The target is a *Pseudoalteromonas* protein containing an antitoxin Xre/MbcA/ParS-like toxin-binding domain. Its binding site spreads across several helices and an adjoining loop, which a 63-residue minibinder covers with two helices and the long loop between them.

Target sequence: MHTDSDSISFTSTGFKTACNILSLWECSSEQAQRILKLSKTSYHKFNAAPETVKLNNEQLERISCLLNIHHALRCMFSNPENVRKFMKMKNHNDFFAGRSPLEVIEHGEFLELNEVAKRIDALQNNL

Starting binder: MAPEFLLKILESDYIKKKKIDWSGKFGPIGDEDSEEIKALEAEAESIDAQVIEVAKELKKLLQ

Computed backbone of the complex, before any changes:
């Protein structure tokens, strides 16, 4: 029939969840801003007043990637230190080329964020 | 939007038995783990619940 109108709040909740994920990975405020593609002003405004969150489609896709990465890592590891450490450990696979997953995504390029999400999801699925 | 990611989140169960902690830097959580590790797990569990809620709402909006 109708889509649940409570879903109107998902942008605020999605933003908050993404920020909590980035905090779990020990991202700085500046890294979080680049990864989410938000100006310093918008990032701080949205954290202070989540009801004001307005995101474009690409920013929503970025949040989706972060949620998926976190979920996949939590499926793979029971120890949350491994979740955090995986994102920070240098990876010598050809794609990562000695960079950590965090180093790959912190530049703020969507294609790299999406590729990291896909690769981690594939690792989880092959267990 | 990436709806296949959302579907995988909703199909996945954190109860999956094949954890690979020994392939990571640290072993599984044990009774002797510090209060800091236990607090980190509580934080991660809270995020797990938030991820599921967001995924459900995004799925509804994309369909």
């Amino acid at each position: 029939m109708h889509t649940d109108s409570d879903s109107i709040s998902f942008t605020s909740t999605g933003f908050k969840t993404a920020c909590n994920i980035l905090s779990l990975w020990e991202c700085s405020s500046e890294q979080a801003q680049r990864i989410l593609k938000l100006s310093k002003t918008s990032y701080h405004k949205f954290n202070a007043a989540p009801e004001t969150v307005k995101l474009n489609n690409e920013q929503l896709e970025r949040i989706s990637c972060l949620l998926n990465i976190h979920h996949a890592l939590r499926c793979m590891f029971s120890n949350p230190e491994n979740v955090r450490k995986f994102m920070k450990m240098k990876n010598h696979n050809d794609f990562f080329a000695g960079r950590s997953p965090l180093e790959v995504i912190e530049h703020g390029e969507f294609l790299e964020l999406n590729e990291v999400a896909k690769r981690i999801d594939a690792l989880q699925n092959n267990l | 939007m990436a709806p296949e990611f959302l579907l995988k989140i909703l199909e996945s169960d954190y109860i999956k038995k094949k954890k690979i902690d020994w392939s990571g830097k640290f072993g599984p959580i044990g009774d002797e783990d510090s209060e800091e590790i236990k607090a980190l797990e509580a934080e991660a569990e809270s995020i797990d619940a938030q991820v599921i809620e967001v995924a459900k709402e995004l799925k509804k909006l994309l369909q």

All structures and outcomes here are computed predictions, untested by experiment. Each step modifies the reference, meaning the best design so far, and only improvements are carried forward.

Step 1. After F5->R/I15->P, the predicted affinity is higher. In the binder's first helix, F5 rests against target N68. Arginine keeps that contact, reaches target C65 and hydrogen-bonds to target N114, which plausibly suits this polar patch better than a phenyl ring. Loop position 15 has no stable contact before or after. The step does not separate the two replacements, and both enter the reference.

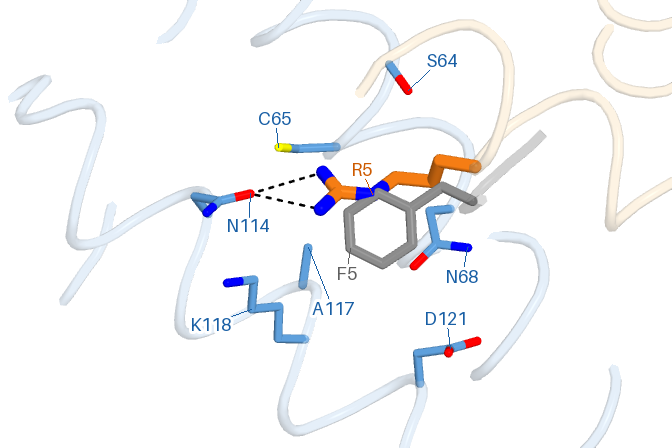
F5->R near target C65, N68 and N114, with the old side chain gray, the new one orange and target residues blue. Each close-up shows one of several predicted models, with close polar atoms joined by dashes; the text counts only contacts that most of the models share.

Step 2. Where E43->D/L61->R is made, the modelled affinity slips. Both positions lie in the second helix. The shorter aspartate nearly loses target L24. Arginine hydrogen-bonds to the backbone of target D6 and stays against S7 and F10, but gives up leucine's contact with target H2. Either loss of packing could be responsible, and neither replacement is kept.

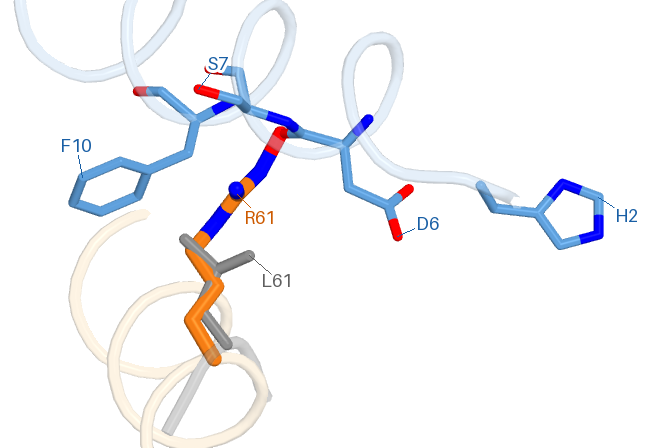
L61->R beside target H2, D6, S7 and F10.

Step 3. The binder is modified through K19->R/V51->W, and its predicted affinity falls sharply. Loop residue 19 only grazes target C75 and M76 in either form. In the second helix, V51 sits against target L67. Tryptophan adds a hydrogen bond to that residue's backbone and reaches target H71, but binder S12 loses its bond to H71. The large ring probably disturbs a close fit, and the reference stands.

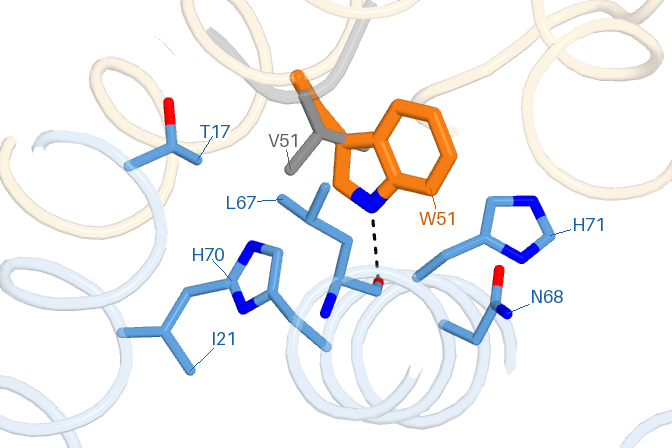
V51->W among target L67, H70 and H71.

Step 4. With K17->V/V51->Y, the design is predicted to rank far below the reference as a binder, and it is discarded. Beforehand, binder loop residue K17 only skims target C75. The variant cannot be placed reliably on the target, so its contacts offer no explanation. A second aromatic at position 51 again suggests crowding, although neither is tested alone.

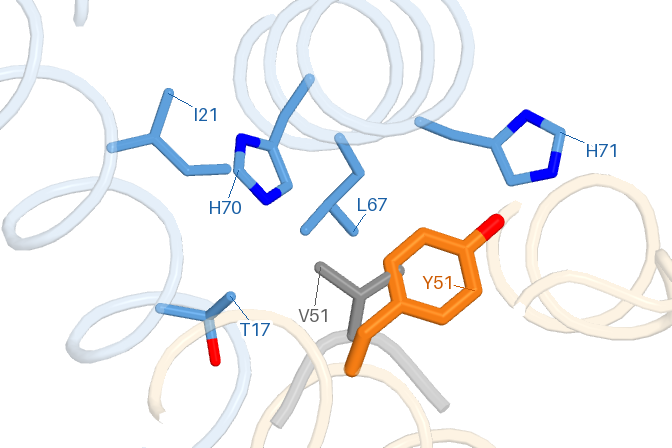
V51->Y with target I21, L67 and H71.

Step 5. Compared with the reference, F26->D/L40->G produces roughly equivalent predicted binding. Aspartate in the loop abandons the ring's contacts with target F77, K85 and M89, while glycine in the second helix loses most of leucine's packing against target L24, P80 and E81. New contacts, including a salt bridge from binder E43 to target R84, may compensate. The reference is unchanged.

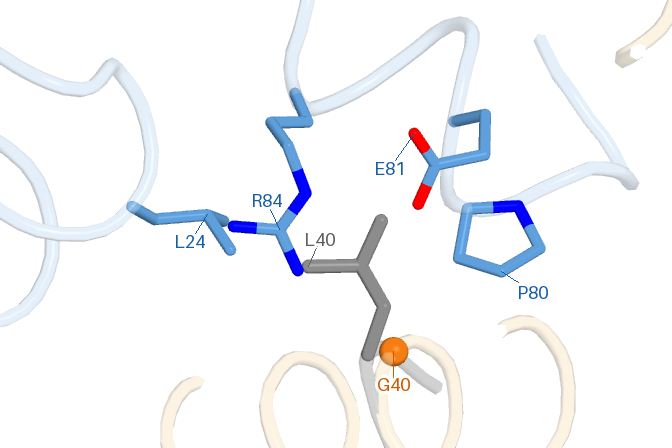
L40->G opposite target L24, P80, E81 and R84.

Step 6. The E53->T variant's affinity is estimated to be close to that of the reference. Both side chains merely brush target T13 from the second helix, so charge and length seem to matter little here. E53 stays.

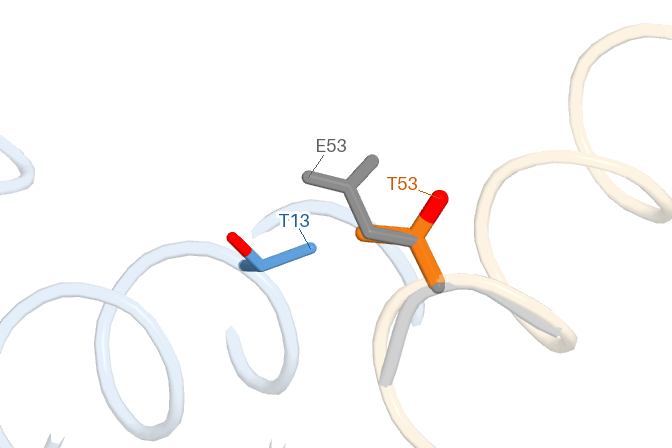
E53->T next to target T13.

Step 7. After L62->V, the computed affinity is about the same. Neither residue, near the end of the second helix, makes lasting contact with the target. A salt bridge from binder K60 to target D6 disappears at no evident cost. L62 stays.

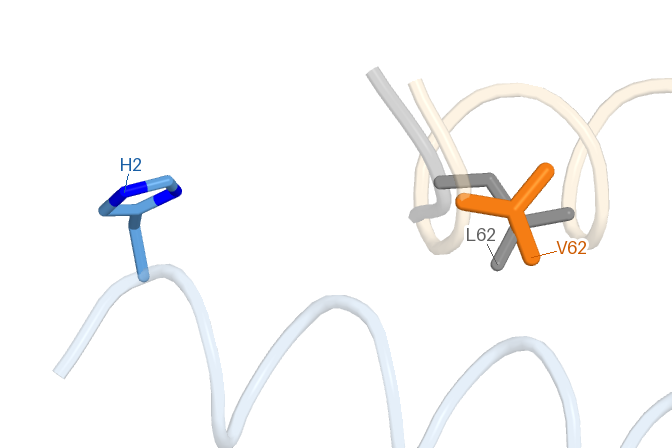
L62->V shown with target H2.

Step 8. Where I9->G/S12->G is made, the predicted affinity drops steeply. Binder I9, in the first helix, packs against target H71, and S12, just beyond that helix, hydrogen-bonds to it. The glycines all but release this histidine and may also loosen the binder's backbone. The pair is rejected.

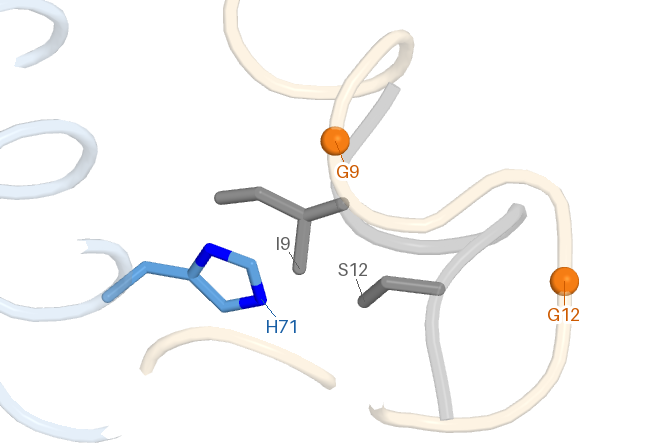
I9->G/S12->G around target H71.

Step 9. The binder is modified through I37->Y, and its modelled affinity rises. From the second helix, isoleucine touches target E81. Tyrosine instead lies against target N79 and P80 and hydrogen-bonds to the backbone of S78. A ring tipped with a hydroxyl appears well suited to a loop offering both a proline surface and exposed backbone. Y37 joins the reference.

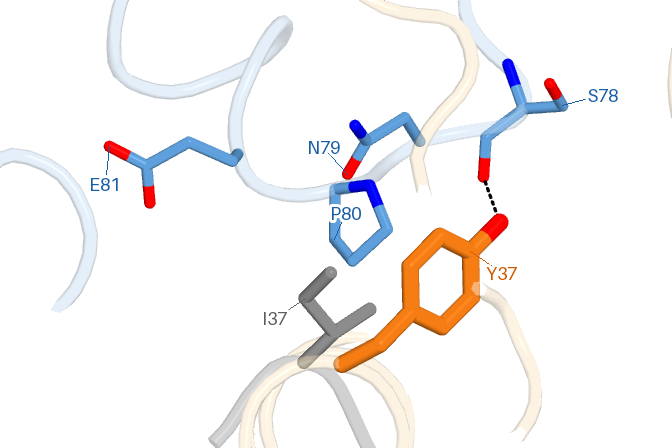
I37->Y beside target S78, N79, P80 and E81.

Step 10. With E57->L/L58->A, the design is expected to rank above the reference as a binder. Late in the second helix, leucine gives up glutamate's hydrogen bonds to target S9, T13 and the F10 backbone but still packs against S9 and F10. Alanine keeps position 58 on that same ring, and binder P3 now reaches it too. A better nonpolar fit around target F10 may outweigh the lost bonds. The replacements are carried forward together.

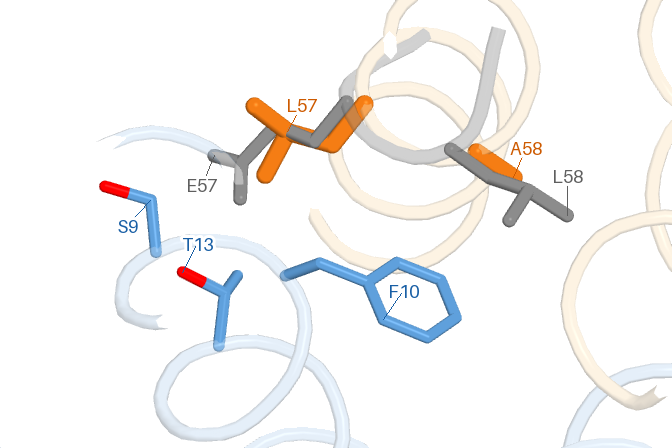
E57->L/L58->A near target S9, F10 and T13.

Step 11. Compared with the reference, R5->F produces looser predicted binding. By now the arginine forms a salt bridge with target E61 as well as its hydrogen bond to N114. Phenylalanine settles against target L67, N68 and H71 but can make neither polar interaction. This reversal isolates the value of R5, which is retained.

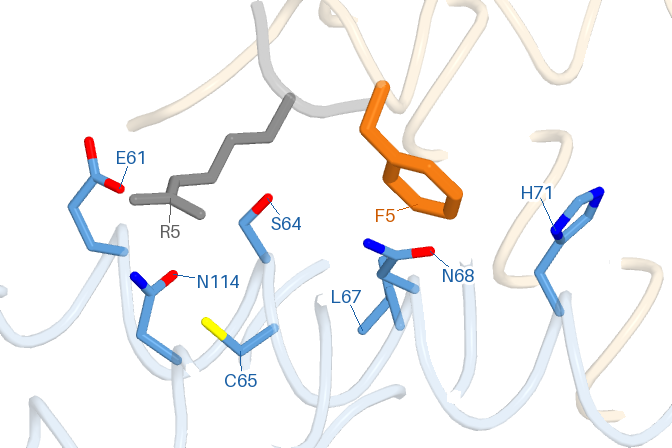
R5->F among target E61, N68, H71 and N114.

Step 12. The A2->K/L40->F variant's affinity is estimated to be far lower than that of the reference. At the start of the first helix, A2 nestles against target L60 and E61, with its backbone bonded to target E61 and S64. Lysine keeps only the bond to E61, whereas F40 touches the same target residues as leucine. This points toward position 2, though extra bulk at 40 may contribute. Both are dropped.

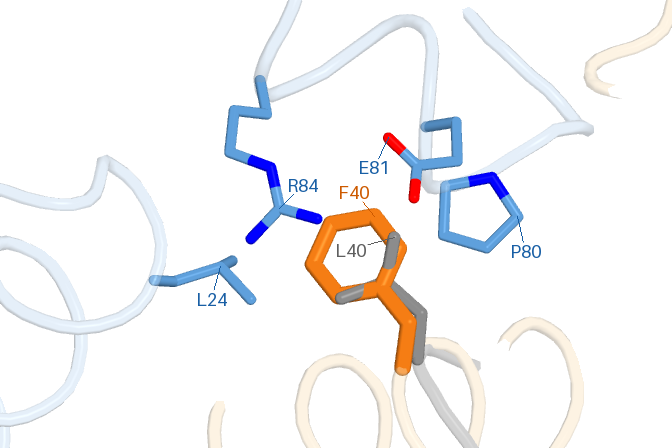
L40->F facing target L24, P80, E81 and R84.

Step 13. After Y14->W/E41->Q, the predicted affinity is lower. In the binder's loop, Y14 lies against target H71 and C75, and tryptophan extends that contact to R74. In the second helix, neutral glutamine touches target P80 but forfeits glutamate's salt bridge to R74. The lost charge pair, the larger ring or both may be at fault, and the reference stands.

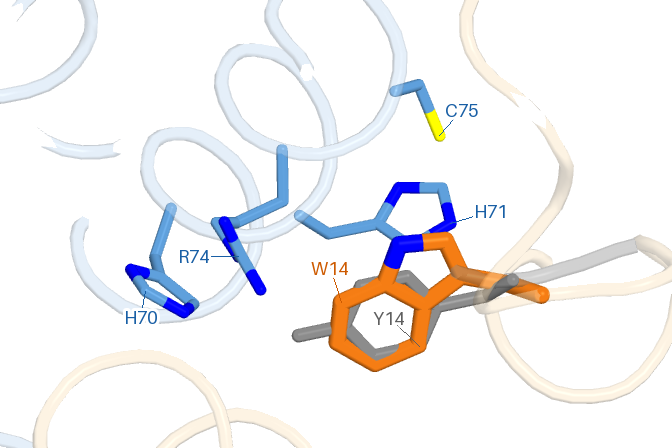
Y14->W beside target H71, R74 and C75.

Step 14. Where Y37->I is made, the computed affinity slips. Isoleucine returns to target E81, losing tyrosine's hold on S78, N79 and P80, and binder K19 and I20 lose their backbone bonds to target M76. The result agrees with step 9, and Y37 remains.

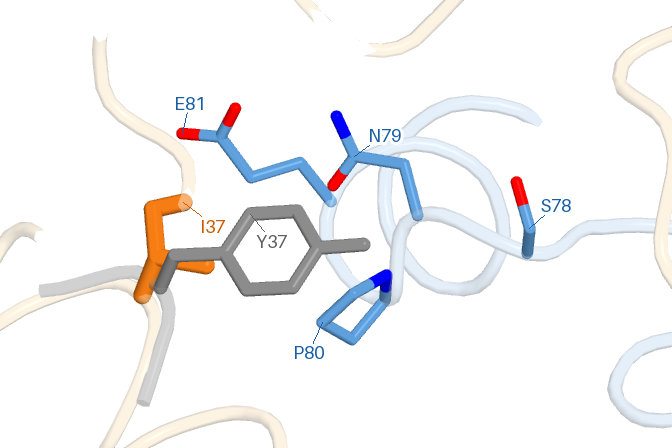
Y37->I with target S78, N79, P80 and E81.

Step 15. The binder is modified through R5->F/Y14->W, and its predicted affinity falls sharply. F5 again sacrifices the polar links to target E61 and N114. W14 bonds to the backbone of target H71 and trades contact with C75 for R74. The loss is larger than with R5->F alone, suggesting that tryptophan carries its own cost in this setting. Neither is adopted.

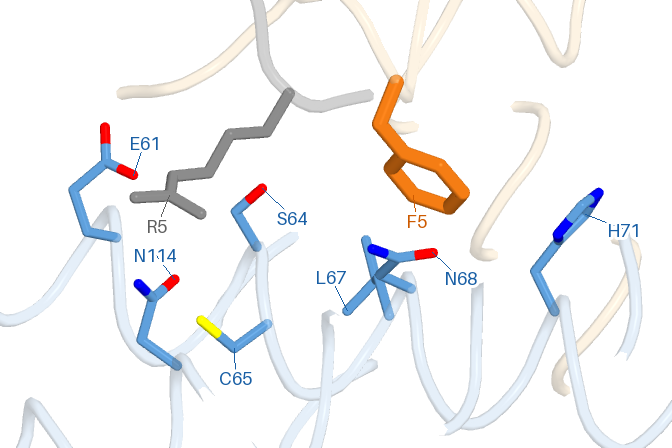
R5->F near target E61, L67, N68 and N114.

Step 16. With Y37->R, the design is predicted to rank below the reference as a binder. Arginine contacts and hydrogen-bonds to target N79 but misses P80 and the S78 backbone. A hydrogen-bond donor alone apparently cannot match the tyrosine, which is kept.

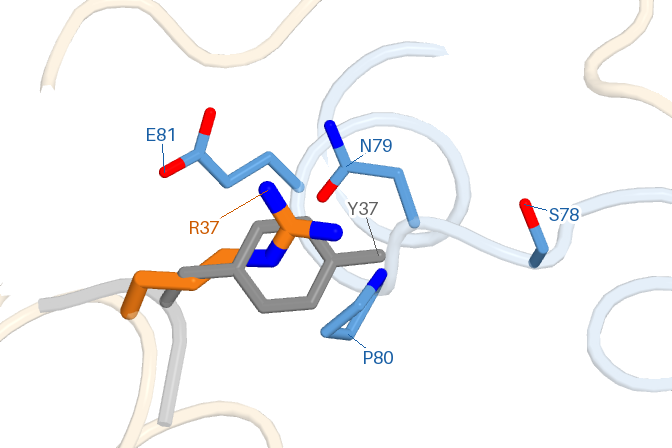
Y37->R alongside target S78, N79 and P80.

Step 17. Compared with the reference, Y14->Q/E45->D produces looser modelled binding. Glutamine scarcely reaches target H71 and C75. In the second helix, aspartate turns a marginal contact with target R74 into a salt bridge. The lost aromatic packing probably outweighs that gain, and the pair is set aside.

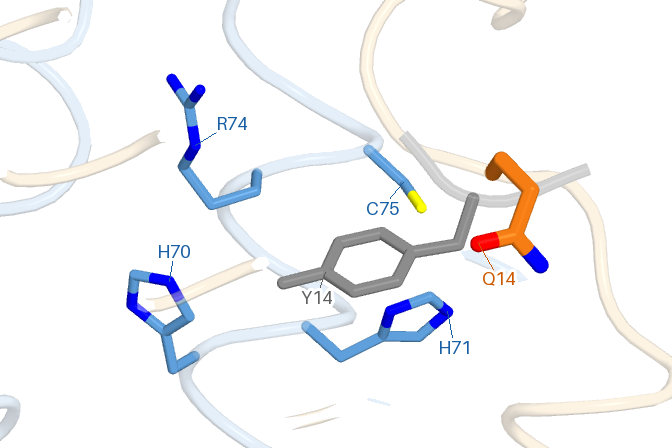
Y14->Q near target H71, R74 and C75.

The best design is the one from step 10. It carries F5->R/I15->P/I37->Y/E57->L/L58->A, has a confidently modelled interface and is predicted to bind far better than the start.

Final binder: MAPERLLKILESDYPKKKKIDWSGKFGPIGDEDSEEYKALEAEAESIDAQVIEVAKLAKKLLQ

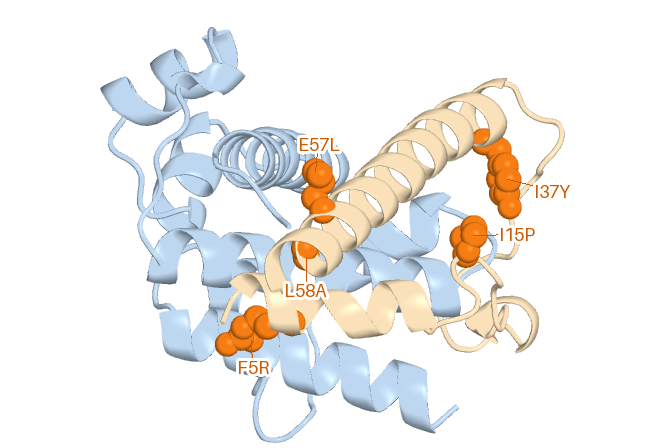
The final complex, with the target pale blue, the binder pale orange and side chains that differ from the start as orange spheres.

Against this target, the predictions most directly favor arginine at binder position 5, reaching target E61 and N114, and tyrosine at 37, lying along the target loop from S78 to P80. Paired replacements also support binder I9, S12 and Y14 around target H71, an acidic residue at 41 facing target R74, and the nonpolar binder pair L57 and A58 against target F10. Binder positions 53 and 62 tolerate the replacements tried, as do 26 and 40 when trimmed together. The predictions favor keeping alanine at 2 and valine at 51, and they argue against adding bulk at either, putting glycines at 9 and 12, or exchanging the tyrosine at 14 for tryptophan or glutamine.